User: The target is the DUF5133 domain-containing protein from Streptomyces.

Target sequence: MLSPHWYVVHELLSLLRSRERRAARSPLDSGARQARDDAAYTLCVLMGERSVAAAVEAAERHLARCRRAAPPGVATAPHRTR

Starting nanobody, numbered sequentially like the target: EVQLLESGGGEVQPGGSLRLSCAASGFTIDSSAVSWYRQAPGKQREWVSIILNSGGTYYAESVKGRFTISRDNAKNTLYLQMSSLRAEDTAVYYCARLQVGPRVRSLENPFGYWGQGTLVTVKP

Co-folded model of the target and the binder:
Amino acid sequence: MLSPHWYVVHELLSLLRSRERRAARSPLDSGARQARDDAAYTLCVLMGERSVAAAVEAAERHLARCRRAAPPGVATAPHRTR
Amino acid sequence: EVQLLESGGGEVQPGGSLRLSCAASGFTIDSSAVSWYRQAPGKQREWVSIILNSGGTYYAESVKGRFTISRDNAKNTLYLQMSSLRAEDTAVYYCARLQVGPRVRSLENPFGYWGQGTLVTVKP
């Protein structure tokens, strides 16, 4: 069974990485830092982790499992069943 | 304040085409993933398509090849181009935005901002 969060996990990890690059290029831009921190926080919530490093590890593990299950082009429901 | 407003729905014949729009305010359309969902009468809301921040696009199997998701950053608007419409495409179509930031509280559904929907009716 495919995870209902595949494309969301992929998106949040990609957003975090892109926003980290933007913040590094623009160190005086507090908006860039806030955007990075928002993505990091959201990934932590989604993965159920307390640190960004642990959330990234969990996200990468999740996506590696989905590569074996052929994640591109797989439709998933917007809601998880209980 | 984040708002999403769908438009472009209407009545169309089988095999016809429509373009739905979702005007966004309070955020930039390319700041996170945005998606289309639909709900047919008597059915649960189902995912239709998503465009990721990166521009990557994905589709539900039932619409692949017939629907195209896109965005126009200058107009801050998400689109769904629908073609080869069938009776089973009759539904209210919603756009939704991935919620990113300190207001996210749910592991189950991070799409926290929704429009009111636009009705598409494919006449028999």
């Amino acid at each position: 069974m495919l995870s209902p969060h595949w494309y969301v996990v992929h998106e949040l990890l990609s957003l975090l990485r892109s926003r980290e690059r933007r913040a590094a290029r623009s160190p005086l831009d507090s908006g860039a830092r806030q955007a990075r921190d928002d993505a990091a926080y959201t990934l932590c919530v989604l993965m159920g982790e307390r640190s960004v490093a642990a959330a990234v590890e969990a996200a990468e593990r999740h996506l590696a499992r989905c590569r074996r299950a052929a994640p591109p082009g797989v439709a998933t429901a917007p809601h998880r069943t209980r | 304040e984040v708002q999403l407003l769908e438009s472009g729905g209407g009545e169309v014949q089988p095999g016809g085409s429509l373009r739905l729009s979702c005007a966004a305010s309070g955020f930039t359309i390319d700041s996170s993933a945005v998606s289309w969902y639909r709900q047919a009468p008597g059915k649960q809301r189902e995912w239709v398509s998503i465009i990721l921040n990166s521009g990557g696009t994905y589709y539900a199997e039932s619409v692949k090849g017939r629907f195209t998701i896109s965005r126009d950053n200058a107009k801050n608007t998400l689109y769904l181009q629908m073609s080869s419409l069938r009776a089973e495409d009759t539904a209210v179509y919603y756009c939704a935005r991935l919620q990113v930031g300190p207001r996210v509280r749910s592991l189950e559904n991070p799409f926290g901002y929704w429009g009111q929907g636009t009705l598409v009716t494919v006449k028999p």

Nothing here is measured; a model predicts every structure and every effect on binding.

What does F111P do in the nanobody's CDR3 loop?

Model: The starting design has no reliable pose, so Phe111 has no assignable partners. Predicted affinity falls with proline. The mutant cannot be placed reliably either, leaving the loss unexplained, and Phe111 stays.

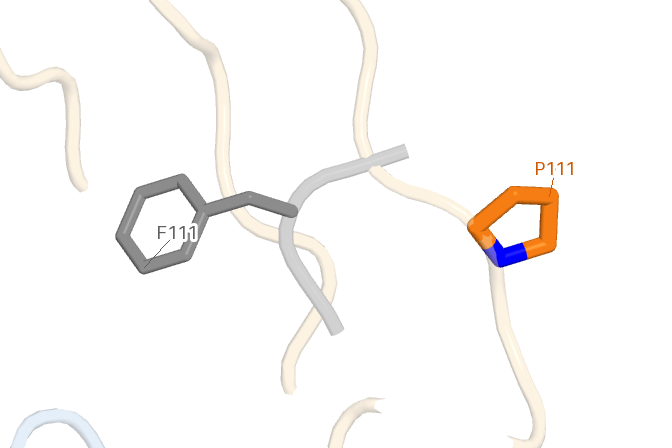
F111P with the parent overlaid on the mutant's pose, the old side chain gray and the new one orange; target residues, blue in close-ups, are too distant to appear here. Only one of the repeated predictions is pictured each time, with dashes for its possible hydrogen bonds; the text follows the consensus of the predictions, so the two can differ.

User: What about V100N, in the same loop?

Model: Val100's partners are likewise unknown in this parent. Predicted binding is reduced. The pose remains too uncertain to suggest why, and valine is kept.

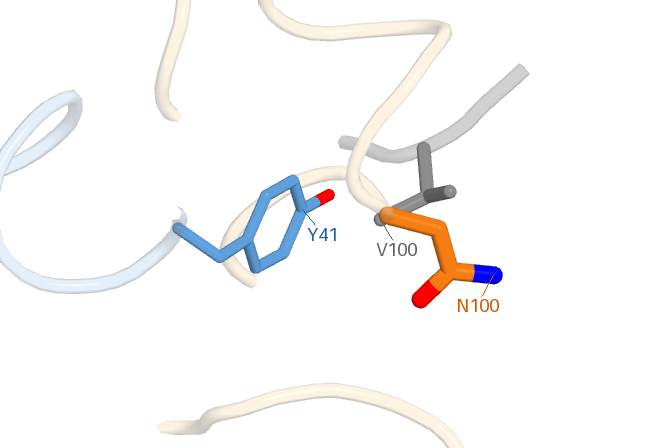
V100N near target Tyr41, with the parent overlaid on the mutant's pose.

User: How does S32Y in CDR1 fare?

Model: Ser32 has no dependable contacts to compare. The modelled interaction gets stronger, and this mutant becomes the parent. Tyr32 only grazes target Glu11 and Arg19. Its larger ring may help settle the loop against the target, though such light contact explains little.

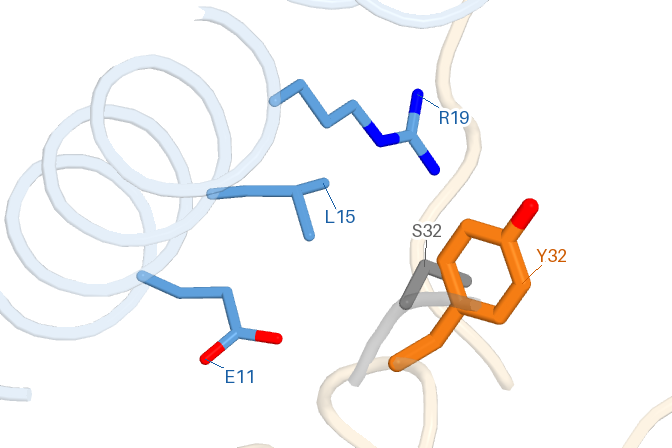
S32Y beside target Glu11, Leu15 and Arg19.

User: And V100M on that parent?

Model: Val100 now rests against target Leu15 and Asp38. Methionine lowers predicted affinity and is dropped. The complex no longer has a trustworthy pose, which suggests that a long, flexible side chain fits poorly where compact valine sits.

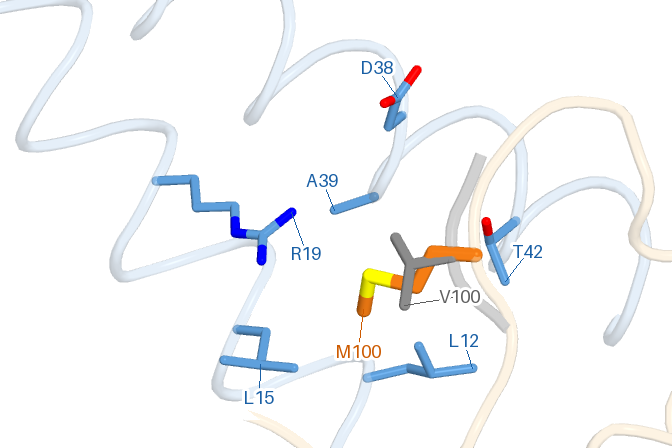
V100M among target Leu12, Leu15, Asp38, Ala39 and Thr42.

User: What happens with an aromatic ring there, V100F?

Model: This replaces the same valine against target Leu15 and Asp38. Predicted affinity falls sharply, so Val100 stays. Again no reliable pose emerges. Being hydrophobic is apparently not enough, and the ring is probably too bulky for the space.

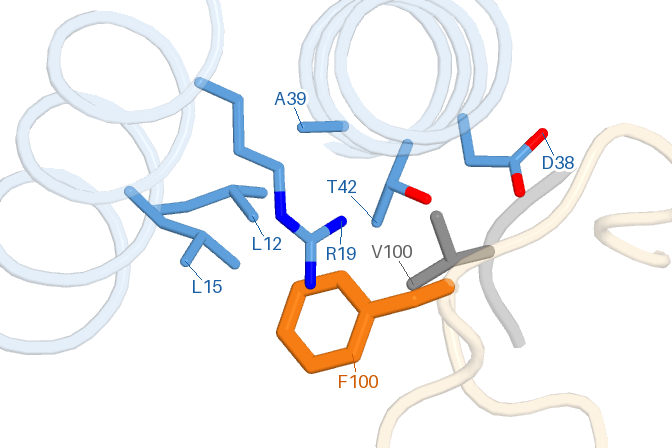
V100F among target Leu12, Leu15, Asp38, Ala39 and Thr42.

User: What does L107Y do, further along CDR3?

Model: Leu107 lies against target His5, Val9 and Leu46. Predicted binding is essentially unchanged, and the parent is retained. Tyr107 leans on target Val45 instead, so one patch of packing may simply substitute for another.

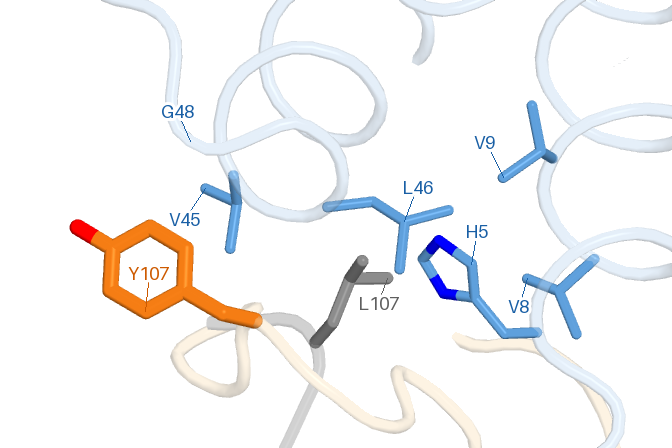
L107Y with target His5, Val9, Val45 and Leu46.

User: How about S54D and G56Y together in CDR2?

Model: Neither Ser54 nor Gly56 touches the target consistently. Predicted affinity rises, and both mutations are carried forward. In a shifted pose, Asp54 hydrogen-bonds to target His10 and Ser14, while Tyr56 meets target His10 and Arg80. The binder's Ser31 and Asn53 also gain contacts, although its Val104 and Phe111 lose some. A more engaged CDR2 plausibly explains the gain, but neither mutation can be credited alone.

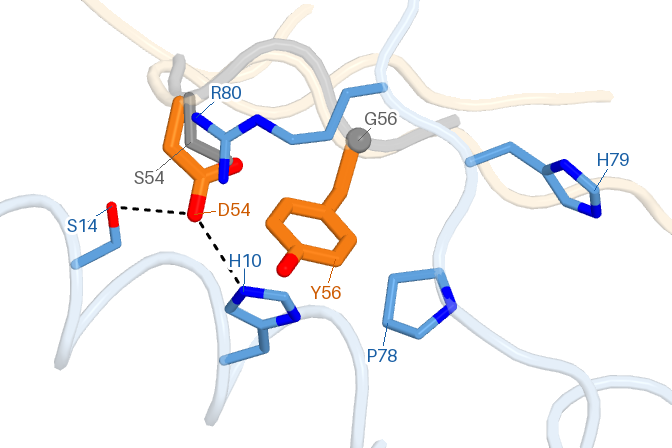
S54D and G56Y near target His10, Ser14 and Arg80, with the parent overlaid on the mutant's pose.

User: What if Y56G is combined with P102R in CDR3?

Model: Tyr56 contacts target His10 and Arg80, and Pro102 sits against target Tyr41. The modelled interaction gets weaker, so the parent stands. Gly56 makes no lasting contact, Arg102 only brushes Tyr41, and the binder's Asp54 loses its hydrogen bonds as the pose moves. Losing either ring's packing could be responsible.

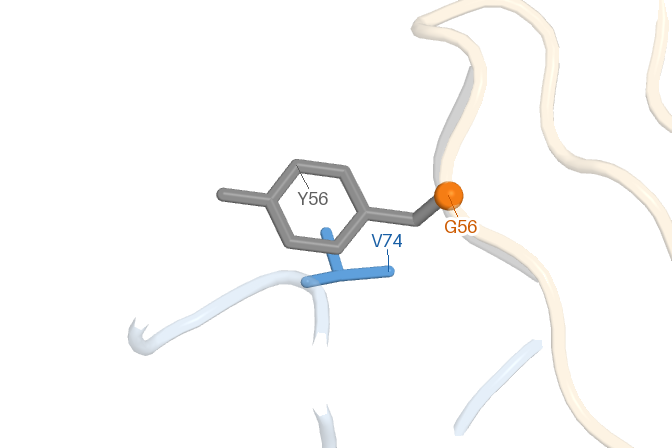
Y56G near target Val74, with the parent overlaid on the mutant's pose.

User: What comes of L107R?

Model: In this parent, Leu107 touches target Val45. Predicted affinity holds about level, and the mutant is set aside. Arg107 packs along target Val45 and Leu46 and hydrogen-bonds to the Leu46 backbone. Meanwhile the binder's Ser31 loses its backbone bond to target Arg19, so gains and losses may cancel.

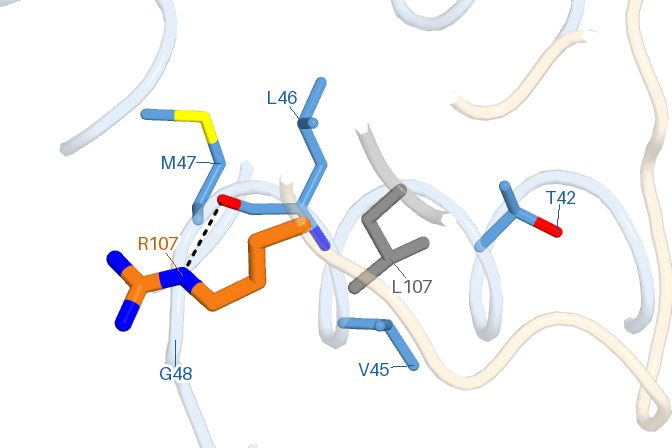
L107R beside target Thr42, Val45, Leu46 and Met47.

User: And Y32L in CDR1 with Y58N in CDR2?

Model: Tyr32 rests on target Leu15, while Tyr58 packs against target Trp6, Tyr7 and His10 and hydrogen-bonds to that histidine. Predicted binding is greatly reduced, and both tyrosines stay. Leu32 still reaches Leu15, but Asn58 has no stable partner, and the binder's Asn53 loses hydrogen bonds in the altered pose. Lost aromatic packing at 58 is a plausible cause, though the pair does not isolate it.

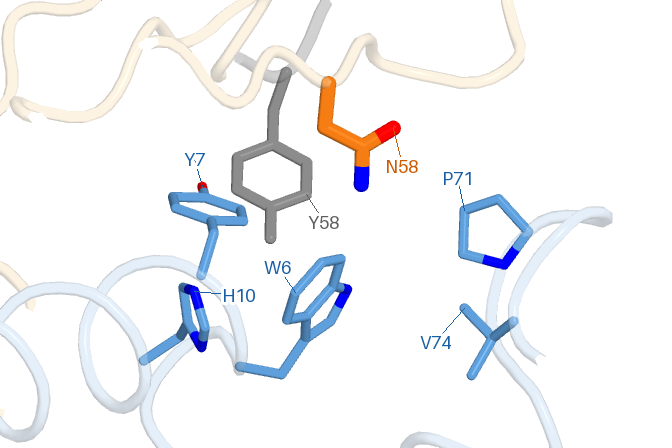
Y58N with target Trp6, Tyr7 and His10.

User: What does N53V do in CDR2?

Model: Asn53 hydrogen-bonds to target Glu11 and Ser14 and lies against Glu11 and Leu15. With valine, predicted affinity falls, so asparagine remains. The pose moves, and Val53 keeps a backbone bond to Glu11 and the Leu15 contact. Its side chain cannot form hydrogen bonds, which suggests that a small polar residue suits this spot better.

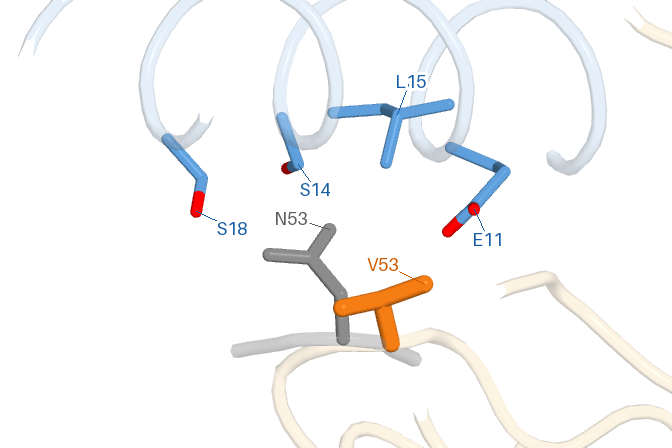
N53V beside target Glu11, Ser14, Leu15 and Ser18.

User: How does L107R do when paired with P110L?

Model: Leu107 contacts target Val45, and Pro110, also in CDR3, contacts target Val8. Predicted binding is improved, making this the parent. Arg107 packs against target Leu46 and bonds to its backbone, while Leu110 stays on Val8. The pose adjusts, bringing the binder's Trp47, Leu98 and Val104 to target Pro4, Leu12 and Tyr41 respectively, though Asn53 gives up its side-chain bonds. Since L107R alone is neutral, P110L seems to matter, by itself or with the arginine, perhaps by freeing the loop's backbone.

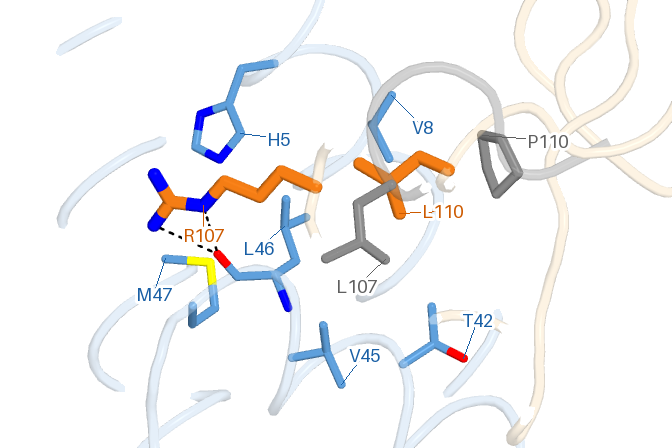
L107R and P110L with target His5, Val8, Val45 and Leu46.

User: What about L52D with N53P in CDR2?

Model: Leu52 lies on target His10, and Asn53 holds target Glu11 through packing and a backbone hydrogen bond. The modelled interaction gets much weaker, and neither mutation is kept. Asp52 scarcely reaches target Ser14, Pro53 sits on target Leu15 and Ser18, and the repositioned binder loses its Ala33 bond to Glu11. Proline has no backbone NH to donate, and aspartate puts a charge in place of hydrophobic packing, so either could be at fault.

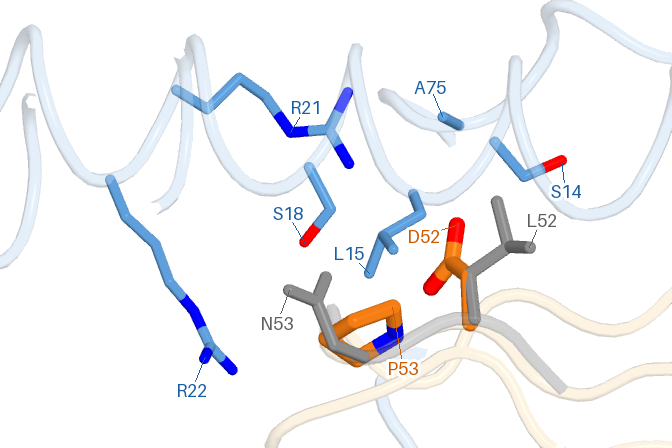
L52D and N53P near target Ser14, Leu15 and Ser18, with the parent overlaid on the mutant's pose.

User: What is the effect of Y32N?

Model: Here Tyr32 hydrogen-bonds to target Arg19. Predicted affinity falls steeply, so tyrosine is retained. Asn32 finds no regular partner, the pose changes, and neighboring Ala33 loses its backbone bond to target Glu11. The large ring probably helps position CDR1 in a way the shorter side chain cannot.

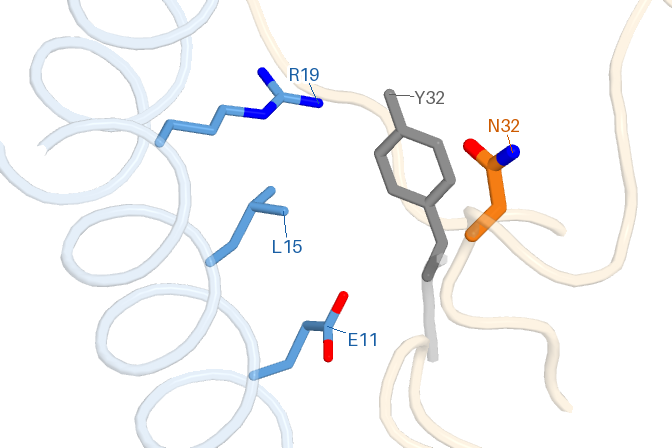
Y32N beside target Glu11, Leu15 and Arg19.

User: And S31M in CDR1 with R105K in CDR3?

Model: Ser31 just skims target Leu15, as Arg105 does target Val45. Predicted binding is about the same, and the parent stays. The Met31 backbone bonds to target Arg19, while Lys105 lightly touches target Tyr41 and Val45. The binder's Asn53 regains hydrogen bonds as Tyr32 loses its bond to Arg19, possibly an even trade.

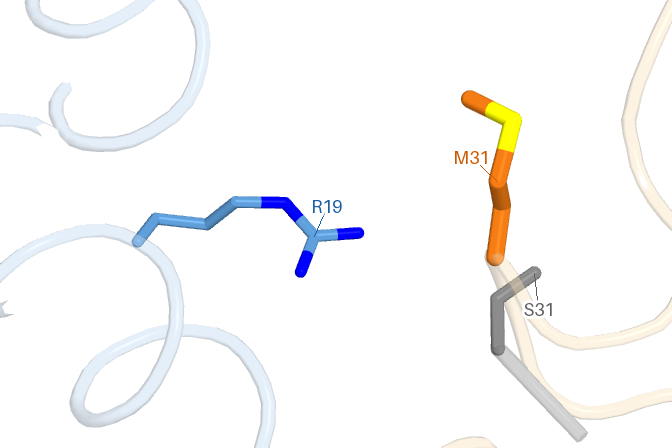
S31M beside target Arg19.

User: How does Y58H turn out?

Model: Tyr58 is packed against target Trp6 and Tyr7. Predicted affinity rises, and His58 joins the parent. It touches only Tyr7, but the pose shifts so that the binder's Leu52, Arg107 and Leu110 reach target Val8, Trp6 and His5 respectively. The smaller ring may preserve aromatic packing while letting other residues settle against this helix.

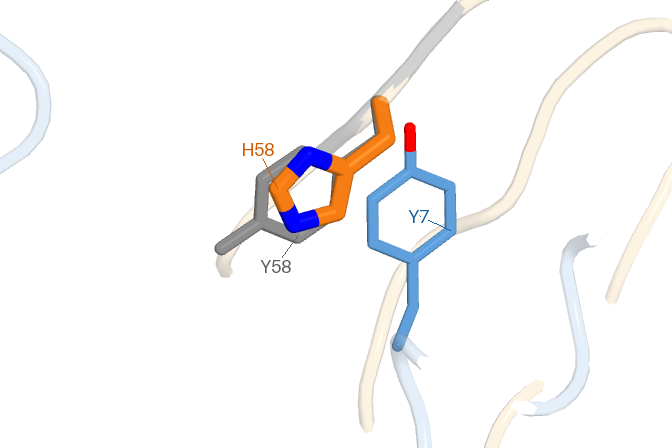
Y58H beside target Tyr7, with the parent overlaid on the mutant's pose.

User: What does N53R do?

Model: Asn53 rests on target Glu11 and bonds to it through the backbone. Predicted binding is sharply reduced, so Asn53 stays. Arg53 keeps those contacts and adds a salt bridge to Glu11, a hydrogen bond to target Ser14 and packing on target Leu15. These local gains do not explain the result. The cost may lie elsewhere, since the binder's Leu52, Leu98 and Arg107 lose contact with target Val8, Glu11 and Trp6 respectively.

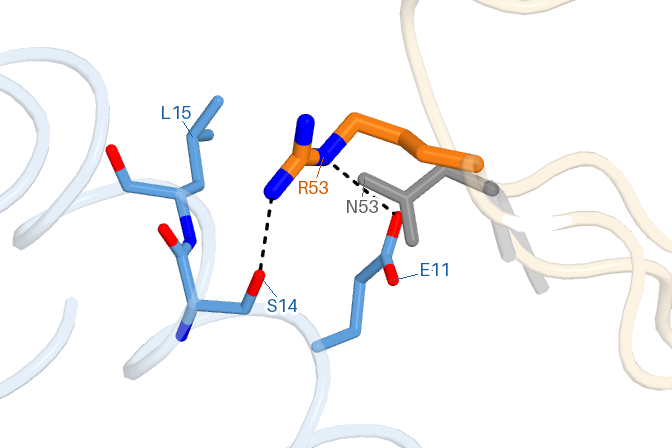
N53R with target Glu11, Ser14 and Leu15.

User: What about V100S?

Model: Val100 nestles among target Leu15, Asp38 and Ala39. The modelled interaction gets far weaker, and valine is kept. The mutant has no dependable pose. Serine is probably too small and polar to fill this space, which fits the other substitutions here in suggesting that both shape and hydrophobicity matter.

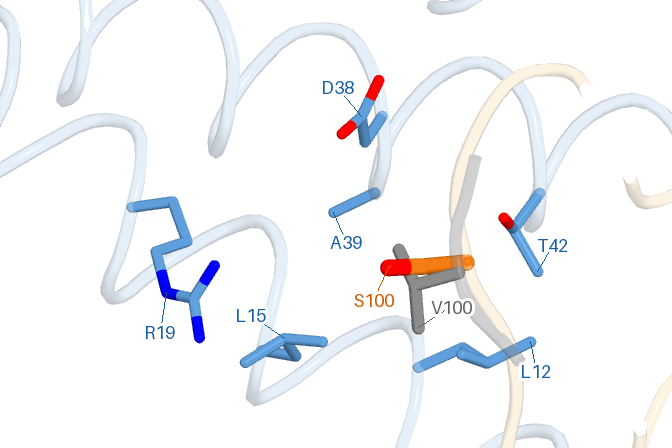
V100S among target Leu12, Leu15, Asp38, Ala39 and Thr42.

User: And N53L together with H58F?

Model: Asn53 engages target Glu11, and His58 lies on target Tyr7. Predicted affinity falls a long way, leaving the parent in place. Leu53 keeps the backbone bond to Glu11 and touches target Leu15, while Phe58 covers target Trp6 and Tyr7. As the pose moves, the binder's Leu52, Leu98 and Arg107 lose contacts. Either more hydrophobic residue might disturb the fit, and their effects cannot be separated.

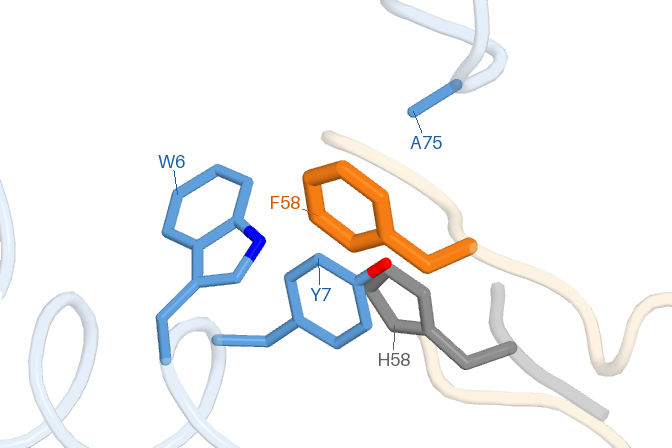
H58F with target Trp6, Tyr7 and Ala75.

User: Which design ranks highest overall?

Model: It is the mutant carrying S32Y, S54D, G56Y, Y58H, L107R and P110L. Its predicted binding is far stronger than the starting design's, and its interface is modelled with confidence.

Its sequence: EVQLLESGGGEVQPGGSLRLSCAASGFTIDSYAVSWYRQAPGKQREWVSIILNDGYTHYAESVKGRFTISRDNAKNTLYLQMSSLRAEDTAVYYCARLQVGPRVRSRENLFGYWGQGTLVTVKP

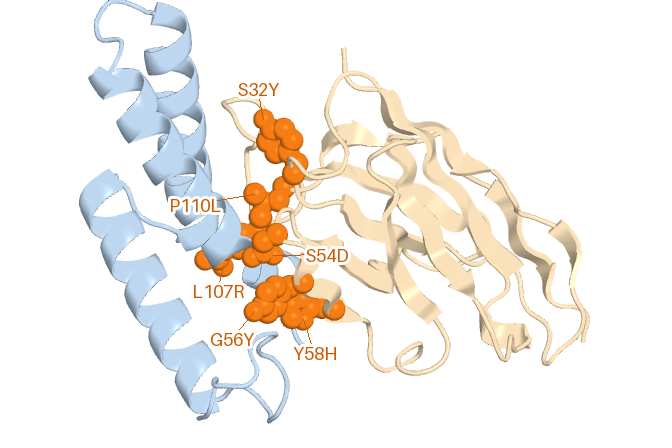
The whole complex, with the target pale blue, the binder pale orange and the side chains that differ from the start as orange spheres.

User: What does this target want from a binder?

Model: The predictions favor a close fit against its helices. In CDR3 they favor compact, hydrophobic Val100 among target Leu15, Asp38 and Ala39. Around it, Leu98 covers target Val8, Glu11 and Leu12, and the backbones of Gly101 and Val104 bond to target Thr42 and Tyr41. Long Arg107 and hydrophobic Leu110 are favored as a pair, together reaching target His5, Trp6 and Leu46.

In the other loops, the predictions favor large, aromatic Tyr32 near target Arg19, and small, polar Asn53, whose backbone joins that of Ala33 in holding target Glu11. Histidine is the best residue tried at 58, where it meets target Tyr7 alongside the binder's Trp47 and Ile50. Asp54 and Tyr56 help as a pair when introduced, though neither is among the final interface contacts.

The predictions argue against bulkier or polar residues at binder position 100, short side chains at 32, and hydrophobic or long, charged residues at 53. They also give no reason to add a salt bridge or hydrogen bond at the expense of packing across the rest of the interface.